Point mutations in a minibinder against a PIN domain-containing protein

The target is a PIN domain-containing protein, or possibly one domain of it.

Target sequence: MKKRVGEHGQRPLRVFVLDCEALSLAVRGDRRMIAWLDLAARGEAEVVTSPMTLVEAYDGRTTEQRWDWVLSRLQVADIGKDEARQARRLLADAKSHGHKYAIDAVLAVIARQRKGQVTVFTSDVDDLEKLVPDTIVVKKV

Starting binder, 77 residues: QKSEKIEKEFEEMMEQFLKEFYREYDFFVKLMDEIKDDDDDDEDDEDYIIDMIIVFFDMLLNMIQRFLKKLKRVLNQ

A model of the two together, with the target as the first chain:
């Protein structure tokens, strides 16, 4: 049973931000990652990723039906000029190279823009923790 | 004065944490009740229930981690 927030009072939004590995796990049917997505769907948590993460996670062995199922459970954030500026500033502040960390920086911008309790699911916690404030939980997958 | 301020901040943080914890607990209890109501002929539900319980506790660990990071900041100011 799925219901929209807002009719039952003010509940802090929960947001799960997926990097490439987390998205790949969901696409491959990893039981634990699927359970996180089911919890989000039933608990009205937002699941979000970047358009670049979708491209990065492409795997030709995965059927369109699997991709469609996963995409129906998440939102893809819009990334424009302002997001790119913010990502560049994050990299500069962390003294990280854009050619290596561009996608992580964009994902961190998405995480920073969300209100509520944000968790970033990633394969490399060290990289993401440099780019987000302590209020954002970074979880290894 | 400084210790009184820290104690007040800790009390506010704890009150907020407990409020969030009970909200999530209530949500999870309702979720488990919904799963039981739909479970009239499904043999695979035990694995699904186990996975959901583990993920719920993983979510609680995230909440605890957030609380501890806040506490560390308060104690270091």
């Amino acid at each position: 049973m799925k219901k929209r927030v807002g009719e039952h009072g003010q509940r802090p939004l929960r947001v799960f931000v997926l990097d490439c590995e987390a998205l790949s796990l969901a696409v491959r049917g990893d039981r634990r990652m699927i359970a996180w997505l089911d919890l989000a769907a039933r608990g009205e948590a937002e699941v979000v990723t970047s358009p670049m993460t979708l491209v990065e996670a492409y795997d030709g062995r995965t059927t369109e039906q699997r991709w469609d199922w996963v995409l129906s459970r998440l939102q893809v954030a819009d990334i424009g000029k302002d997001e790119a500026r913010q990502a560049r500033r994050l990299l500069a502040d962390a003294k990280s190279h854009g050619h290596k960390y561009a996608i992580d920086a964009v994902l961190a911008v998405i995480a920073r823009q969300r209100k509520g309790q944000v968790t970033v699911f990633t394969s490399d916690v060290d990289d993401l923790e440099k780019l987000v404030p302590d209020t954002i939980v970074v979880k290894k997958v | 004065q400084k210790s009184e301020k820290i104690e007040k901040e800790f009390e506010e943080m704890m009150e907020q944490f407990l409020k969030e914890f009970y909200r999530e607990y209530d949500f999870f209890v309702k979720l488990m009740d919904e799963i039981k109501d739909d479970d009239d002929d499904d043999e695979d539900d035990e694995d699904y229930i186990i996975d959901m319980i583990i993920v719920f506790f993983d979510m609680l660990l995230n909440m605890i981690q957030r609380f501890l990071k806040k506490l560390k900041r308060v104690l270091n100011q």

Nothing here was tested in a lab: all structures and effects on binding are a model's predictions.

1. Q: Suppose the binder takes D58->G. Is that a predicted upgrade for binding? A: No, a large downgrade. In the starting design, our first parent sequence, D58 on the second helix rests against target W36 and K139 and forms a salt bridge with that lysine. The mutant cannot be placed on the target with confidence. Glycine offers neither charge nor a side chain and tends to destabilize helices, any of which could contribute.

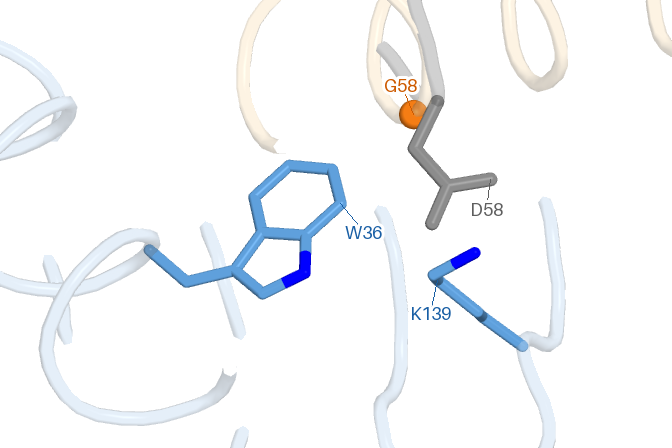
D58->G near target W36 and K139, with the mutant overlaid on the parent's pose, the old side chain in gray, the new residue in orange and target residues in blue. Each close-up shows one of several predicted models, with close polar atoms joined by dashes; the text goes by what most predictions agree on, which may be fewer bonds.

2. Q: Which word fits the predicted binding of M52->H + V55->L + R66->L, stronger or weaker? A: Weaker, by far. All three sit on the binder's second helix. M52 and V55 cover a helical stretch of the target, including A35 and L39, while R66 lies against target Q117 and V137 and hydrogen-bonds to the T135 backbone. No reliable pose emerges for the mutant, and this result alone cannot divide the blame.

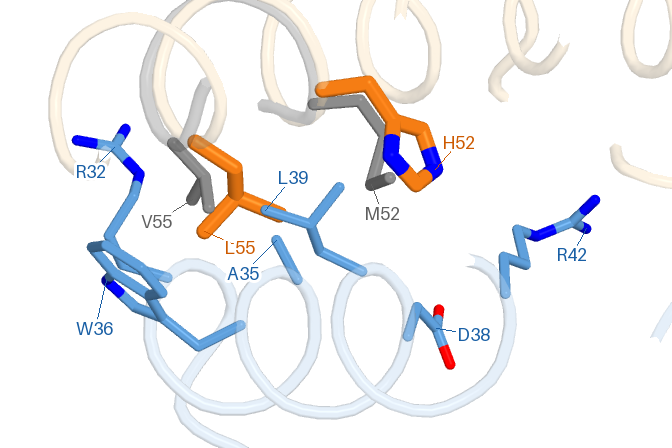
V55->L and M52->H overlaid on the parent's pose, with target R32, A35, W36, D38, L39 and R42.

3. Q: What does K30->R do to the modelled interaction with the target? A: It tightens the interaction. Position 30 is on the binder's first helix, and in this comparison neither lysine nor arginine touches the target consistently. The positive charge is unchanged, and the contacts do not explain the gain. This mutant becomes the parent sequence.

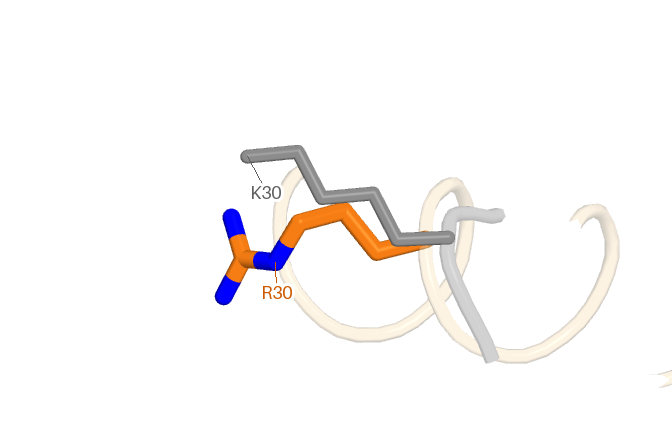
K30->R, with no target residue near enough to draw.

4. Q: Would E24->R be expected to tighten or loosen the grip on the target? A: Loosen it, greatly. E24, on the binder's first helix, forms a salt bridge with R14 on a target strand. With arginine there, the binding pose becomes uncertain. The likely cause is that an attraction between opposite charges has turned into a repulsion between two arginines.

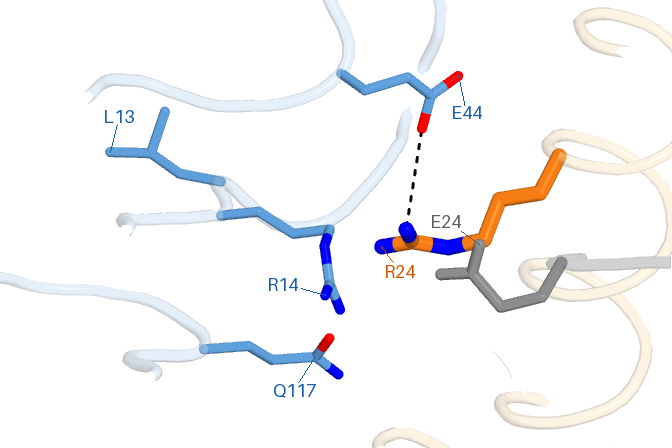
E24->R with target L13, R14, E44 and Q117.

5. Q: Suppose V55->G goes into the binder. Does the model see an upgrade for binding? A: No, a severe downgrade. V55 nestles among target R32, A35, W36 and L39, and the mutant has no dependable pose. Removing the valine probably leaves this largely hydrophobic patch uncovered, and glycine may also soften the binder's second helix.

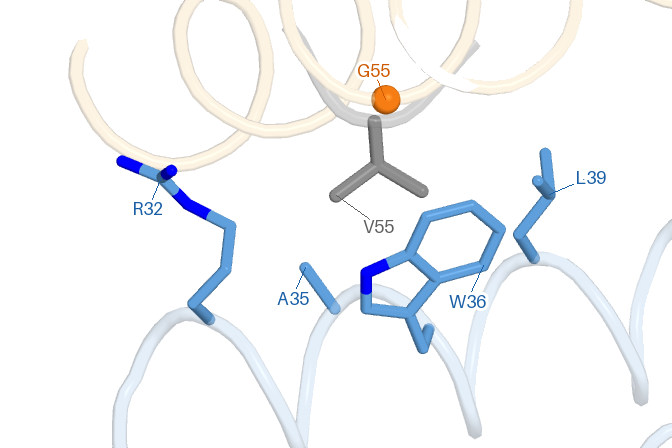
V55->G overlaid on the parent's pose, with target R32, A35, W36 and L39.

6. Q: Is the predicted binding of the N62->D mutant stronger or weaker? A: Stronger. N62, on the second helix, touches target V137. Aspartate keeps that contact and adds a salt bridge to target K139, while binder F56 comes to rest on target L39. Nearly the same shape now carries a charge complementary to the lysine, which plausibly explains the gain. The parent sequence now has K30->R + N62->D.

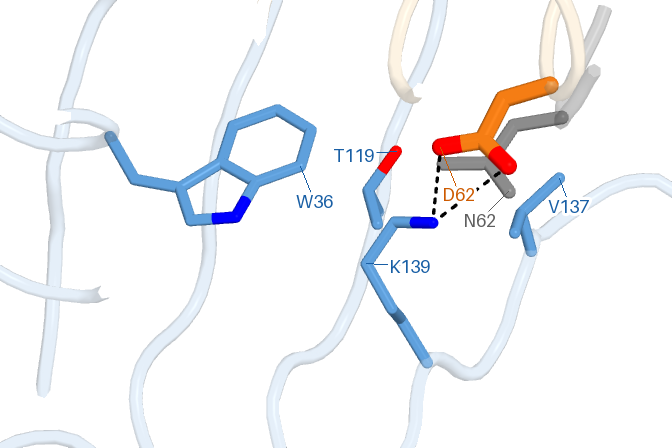
N62->D with target W36, T119, V137 and K139.

7. Q: How does K69->R affect the computed interaction? A: Nothing notable happens; the interaction holds. K69, late in the second helix, touches target D134 and hydrogen-bonds to its backbone. Arginine does the same, adding a salt bridge to target E129 and a hydrogen bond to the I136 backbone. Elsewhere, binder F56 leaves target L39, and target R42 loses two links seen in the current parent: a backbone hydrogen bond from binder R30 and a salt bridge with binder D38. Gains and losses may cancel, and K69 stays.

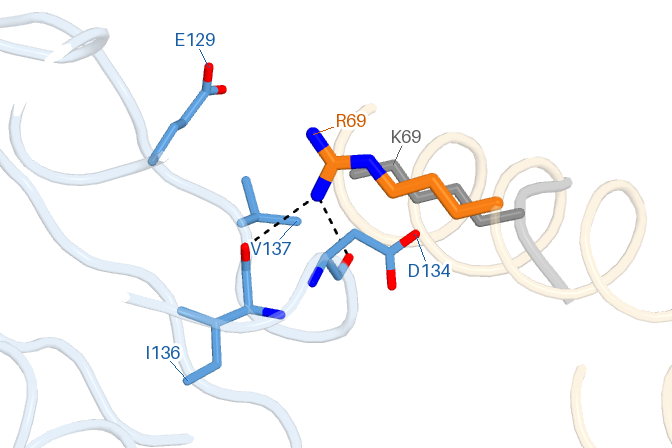
K69->R with target E129, D134, I136 and V137.

8. Q: Would F27->D + D58->K + M59->D tighten or loosen the modelled grip? A: Loosen it, drastically. In the parent, first-helix F27 lies on target L39, R42 and G43, D58 pairs with target K139, and second-helix M59 covers target R14, W36 and L39. The mutant finds no convincing pose. Charging two hydrophobic contacts and setting a lysine against K139 could each hurt, but their effects are not separated here.

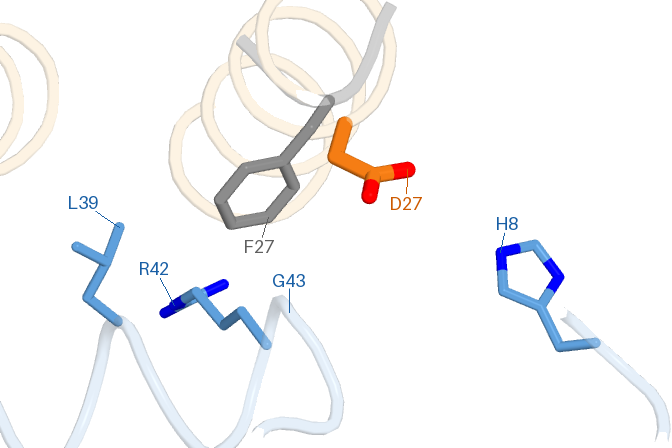
F27->D overlaid on the parent's pose, with target H8, L39, R42 and G43.

9. Q: Suppose the binder receives S3->T + F27->G + Y48->K. Is an upgrade in binding expected? A: No, a downgrade. Position 3 has no lasting target contact either way. G27 only grazes target R42, where the ring had broad contact, and second-helix K48 loses the tyrosine's hydrogen bonds to target D38 and R42. Binder L31 picks up target D38 and L39, and binder E24 settles against target R14, but binder R30 and D38 let go of R42. Losses around that arginine may outweigh the new packing, though no single mutation can be blamed.

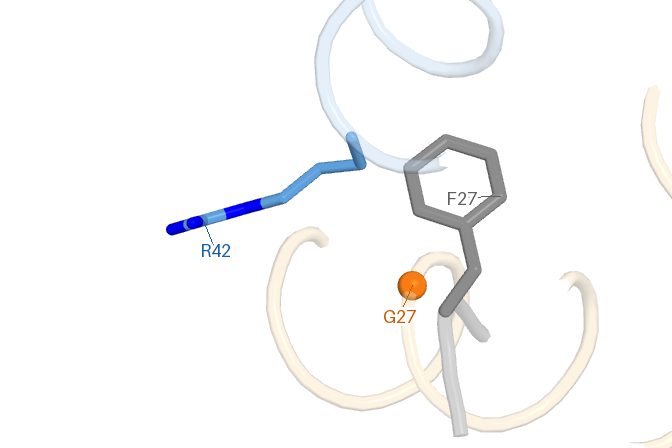
F27->G beside target R42, with the parent binder overlaid on the mutant's pose.

10. Q: Stronger or weaker: which describes the computed binding of L31->D + I54->Q + D58->E? A: Much weaker. D31, on the first helix, keeps the leucine's contact with target R42 and adds a salt bridge. Q54 hardly reaches target R32, which the isoleucine rested on. E58 retains target W36 and K139 and also bridges to R32. Meanwhile binder F27 leaves target L39, and binder R30 and D38 lose R42. The new salt bridges apparently fail to pay for the lost contacts, although the three mutations cannot be judged individually.

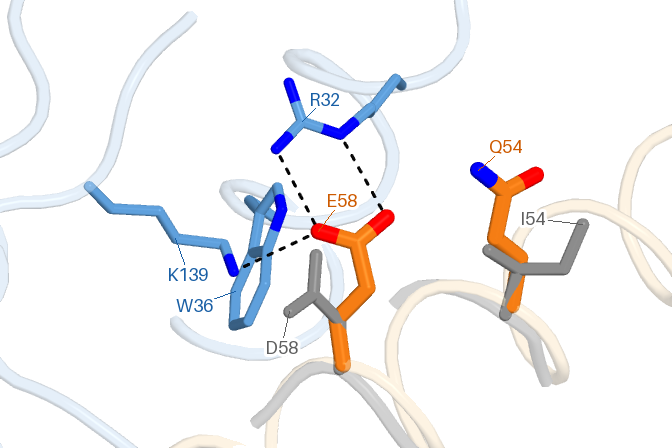
D58->E and I54->Q with target R32, W36 and K139.

11. Q: What does V55->L alone do to the predicted interaction? A: It loosens the interaction sharply. Leucine still touches target A35, W36 and L39 but gives up R32, which now pairs with binder D58. Binder M52 loses target D38, and binder R30 and D38 lose target R42. The larger side chain may shift the binder enough to disturb contacts some distance away.

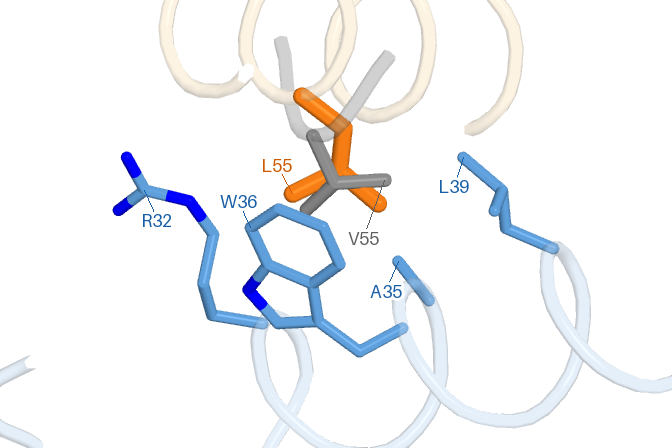
V55->L with target R32, A35, W36 and L39.

12. Q: Would M52->H by itself tighten or loosen the predicted grip? A: Loosen it, by a wide margin. Methionine spans target A35, D38 and L39, whereas histidine reaches only A35 and D38. Binder F56 also loses L39, and the links from binder R30 and D38 to target R42 disappear. A rigid, polar ring seems a poor substitute for a flexible hydrophobic chain here.

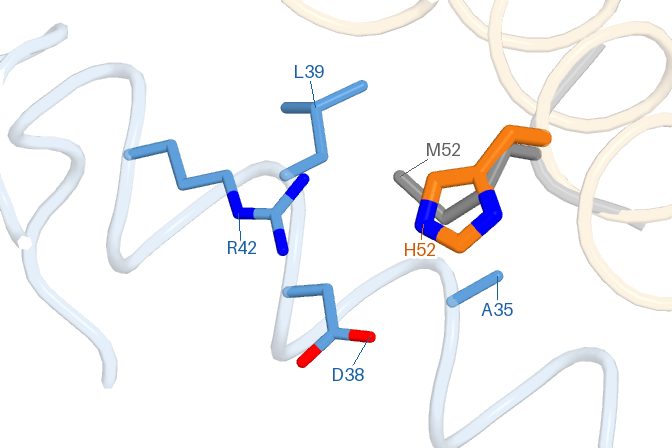
M52->H with target A35, D38, L39 and R42.

13. Q: Suppose E34->K is swapped in. Is that a computed upgrade for binding? A: No, a steep downgrade. E34, on the binder's first helix, forms a salt bridge with target R42, while lysine makes no stable contact. Binder R30, M52 and F56 also lose their contacts with target R42, D38 and L39, respectively. Reversing the charge probably unsettles the network around R42.

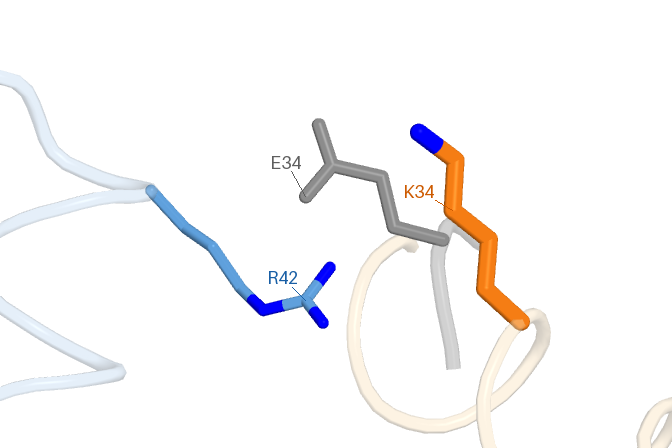
E34->K beside target R42.

14. Q: Does the V55->I mutant's modelled binding come out stronger or weaker? A: Far weaker. Isoleucine keeps target A35 and W36 but loses R32 and L39. Binder F27 and R30 lose target R42, and binder F56 loses L39. Isoleucine shares valine's branching and adds just one carbon, so together with the glycine and leucine mutants this suggests a site that is particular about size.

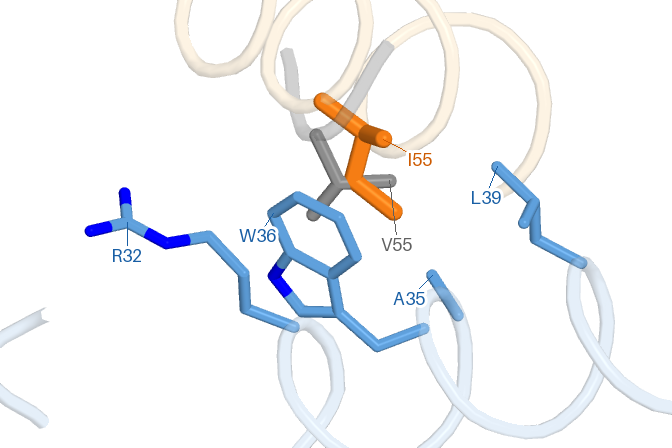
V55->I with target R32, A35, W36 and L39.

15. Q: What is F27->S predicted to do to the interaction? A: It loosens the interaction greatly. The phenylalanine covers target L39, R42 and G43, where a helix runs into a loop, and serine keeps none of these contacts. Binder R30, D38 and Y48 lose their bonds to R42, and binder R66 ends up near the like-charged target R14. The large ring probably helps seat the first helix, a job a small polar group cannot do.

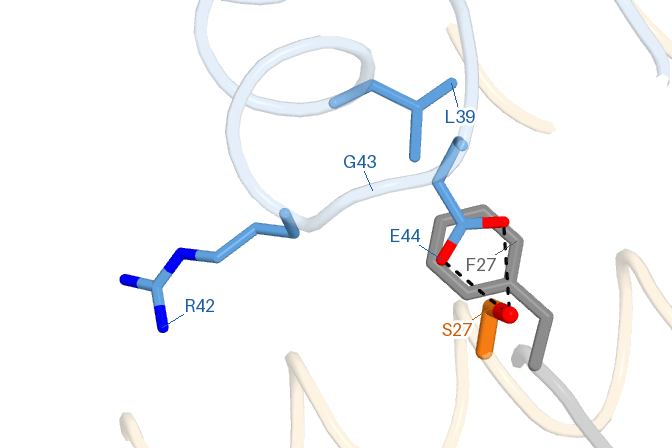
F27->S with target L39, R42, G43 and E44.

16. Q: Would D38->E + D62->F + M63->H in the binder tighten or loosen the expected grip? A: Tighten it. E38, on the first helix, preserves the salt bridge with target R42, and H63, like the methionine, only brushes target Q117. F62 gives up the salt bridge to target K139 but spreads over W36, T119, F121, V137 and K139. Binder Q65 gains target V137, while binder F56 loses L39. The ring's broad packing is a plausible source of the gain, but no mutant tests it alone. All three mutations join K30->R in the parent sequence.

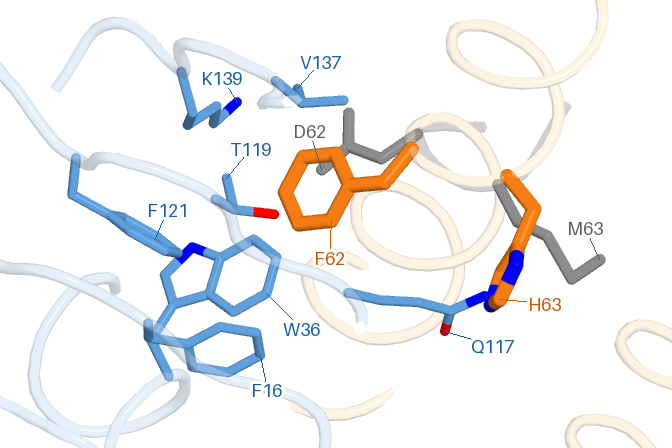
D62->F and M63->H with target F16, W36, Q117, T119, F121, V137 and K139.

17. Q: Suppose the binder takes V55->L + M59->L + R66->L. Is that a predicted upgrade for binding? A: No, a downgrade. L55 touches the same target residues as valine, while L59 keeps target R14 and W36 but loses L39. L66 rests on target Q117, T135 and V137, but cannot make the arginine's hydrogen bonds to T119 and the V118 backbone. Binder F27, M52 and F62 also lose target R42, D38 and F121, respectively. Poorer fit and missing hydrogen bonds may both contribute, and the parent sequence stands.

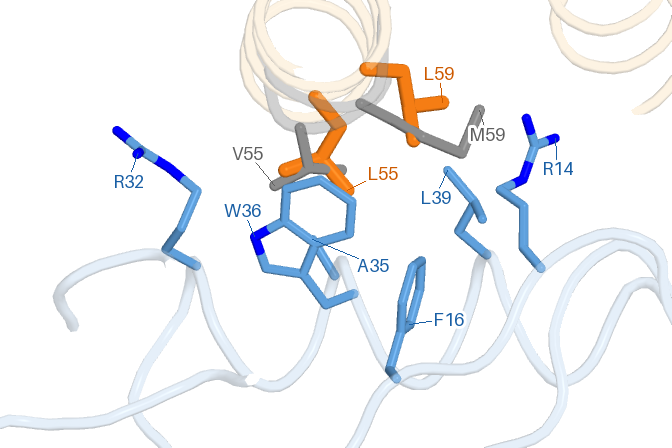
V55->L and M59->L with target R14, F16, R32, A35, W36 and L39.

The best design overall is mutant 16, which differs from the start by K30->R + D38->E + N62->F + M63->H. Its predicted binding is far better than the starting design's, and its interface is modelled with confidence.

Final sequence: QKSEKIEKEFEEMMEQFLKEFYREYDFFVRLMDEIKDEDDDDEDDEDYIIDMIIVFFDMLLFHIQRFLKKLKRVLNQ

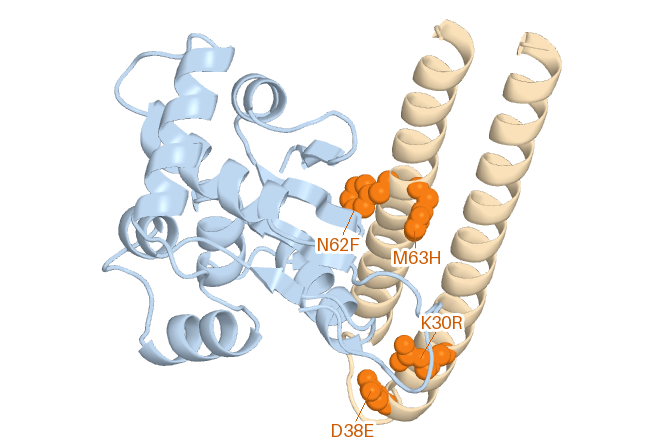
The final complex, with the target in pale blue, the binder in pale orange and the side chains that differ from the start as orange spheres.

The predictions favor a binder that covers the target's A35, W36 and L39 with well-fitted hydrophobic side chains: valine at 55, methionine at 52, a large ring at 27 and, on less direct evidence, methionine at 59. At 62, aspartate improves on asparagine, and the best design has phenylalanine reaching from target W36 across the neighboring strands.

Around this core, the model prefers acidic residues facing the target's basic ones: E24 for R14, E34 and an acid at 38 for R42, and D58 for K139. Arginine is favored over lysine at 30, where it reaches the R42 backbone in the final model. R66 supplies hydrogen bonds to a target strand, though it is never tested alone, and lysine and arginine do about equally well at 69.

The changes to avoid, by these predictions, are charge reversals at 24 and 34, glycine at 55 or 58, a small residue at 27, histidine at 52, and even slightly more bulk at 55. Extra salt bridges bring no predicted advantage in the mutants that also lose contacts around target L39 and R42.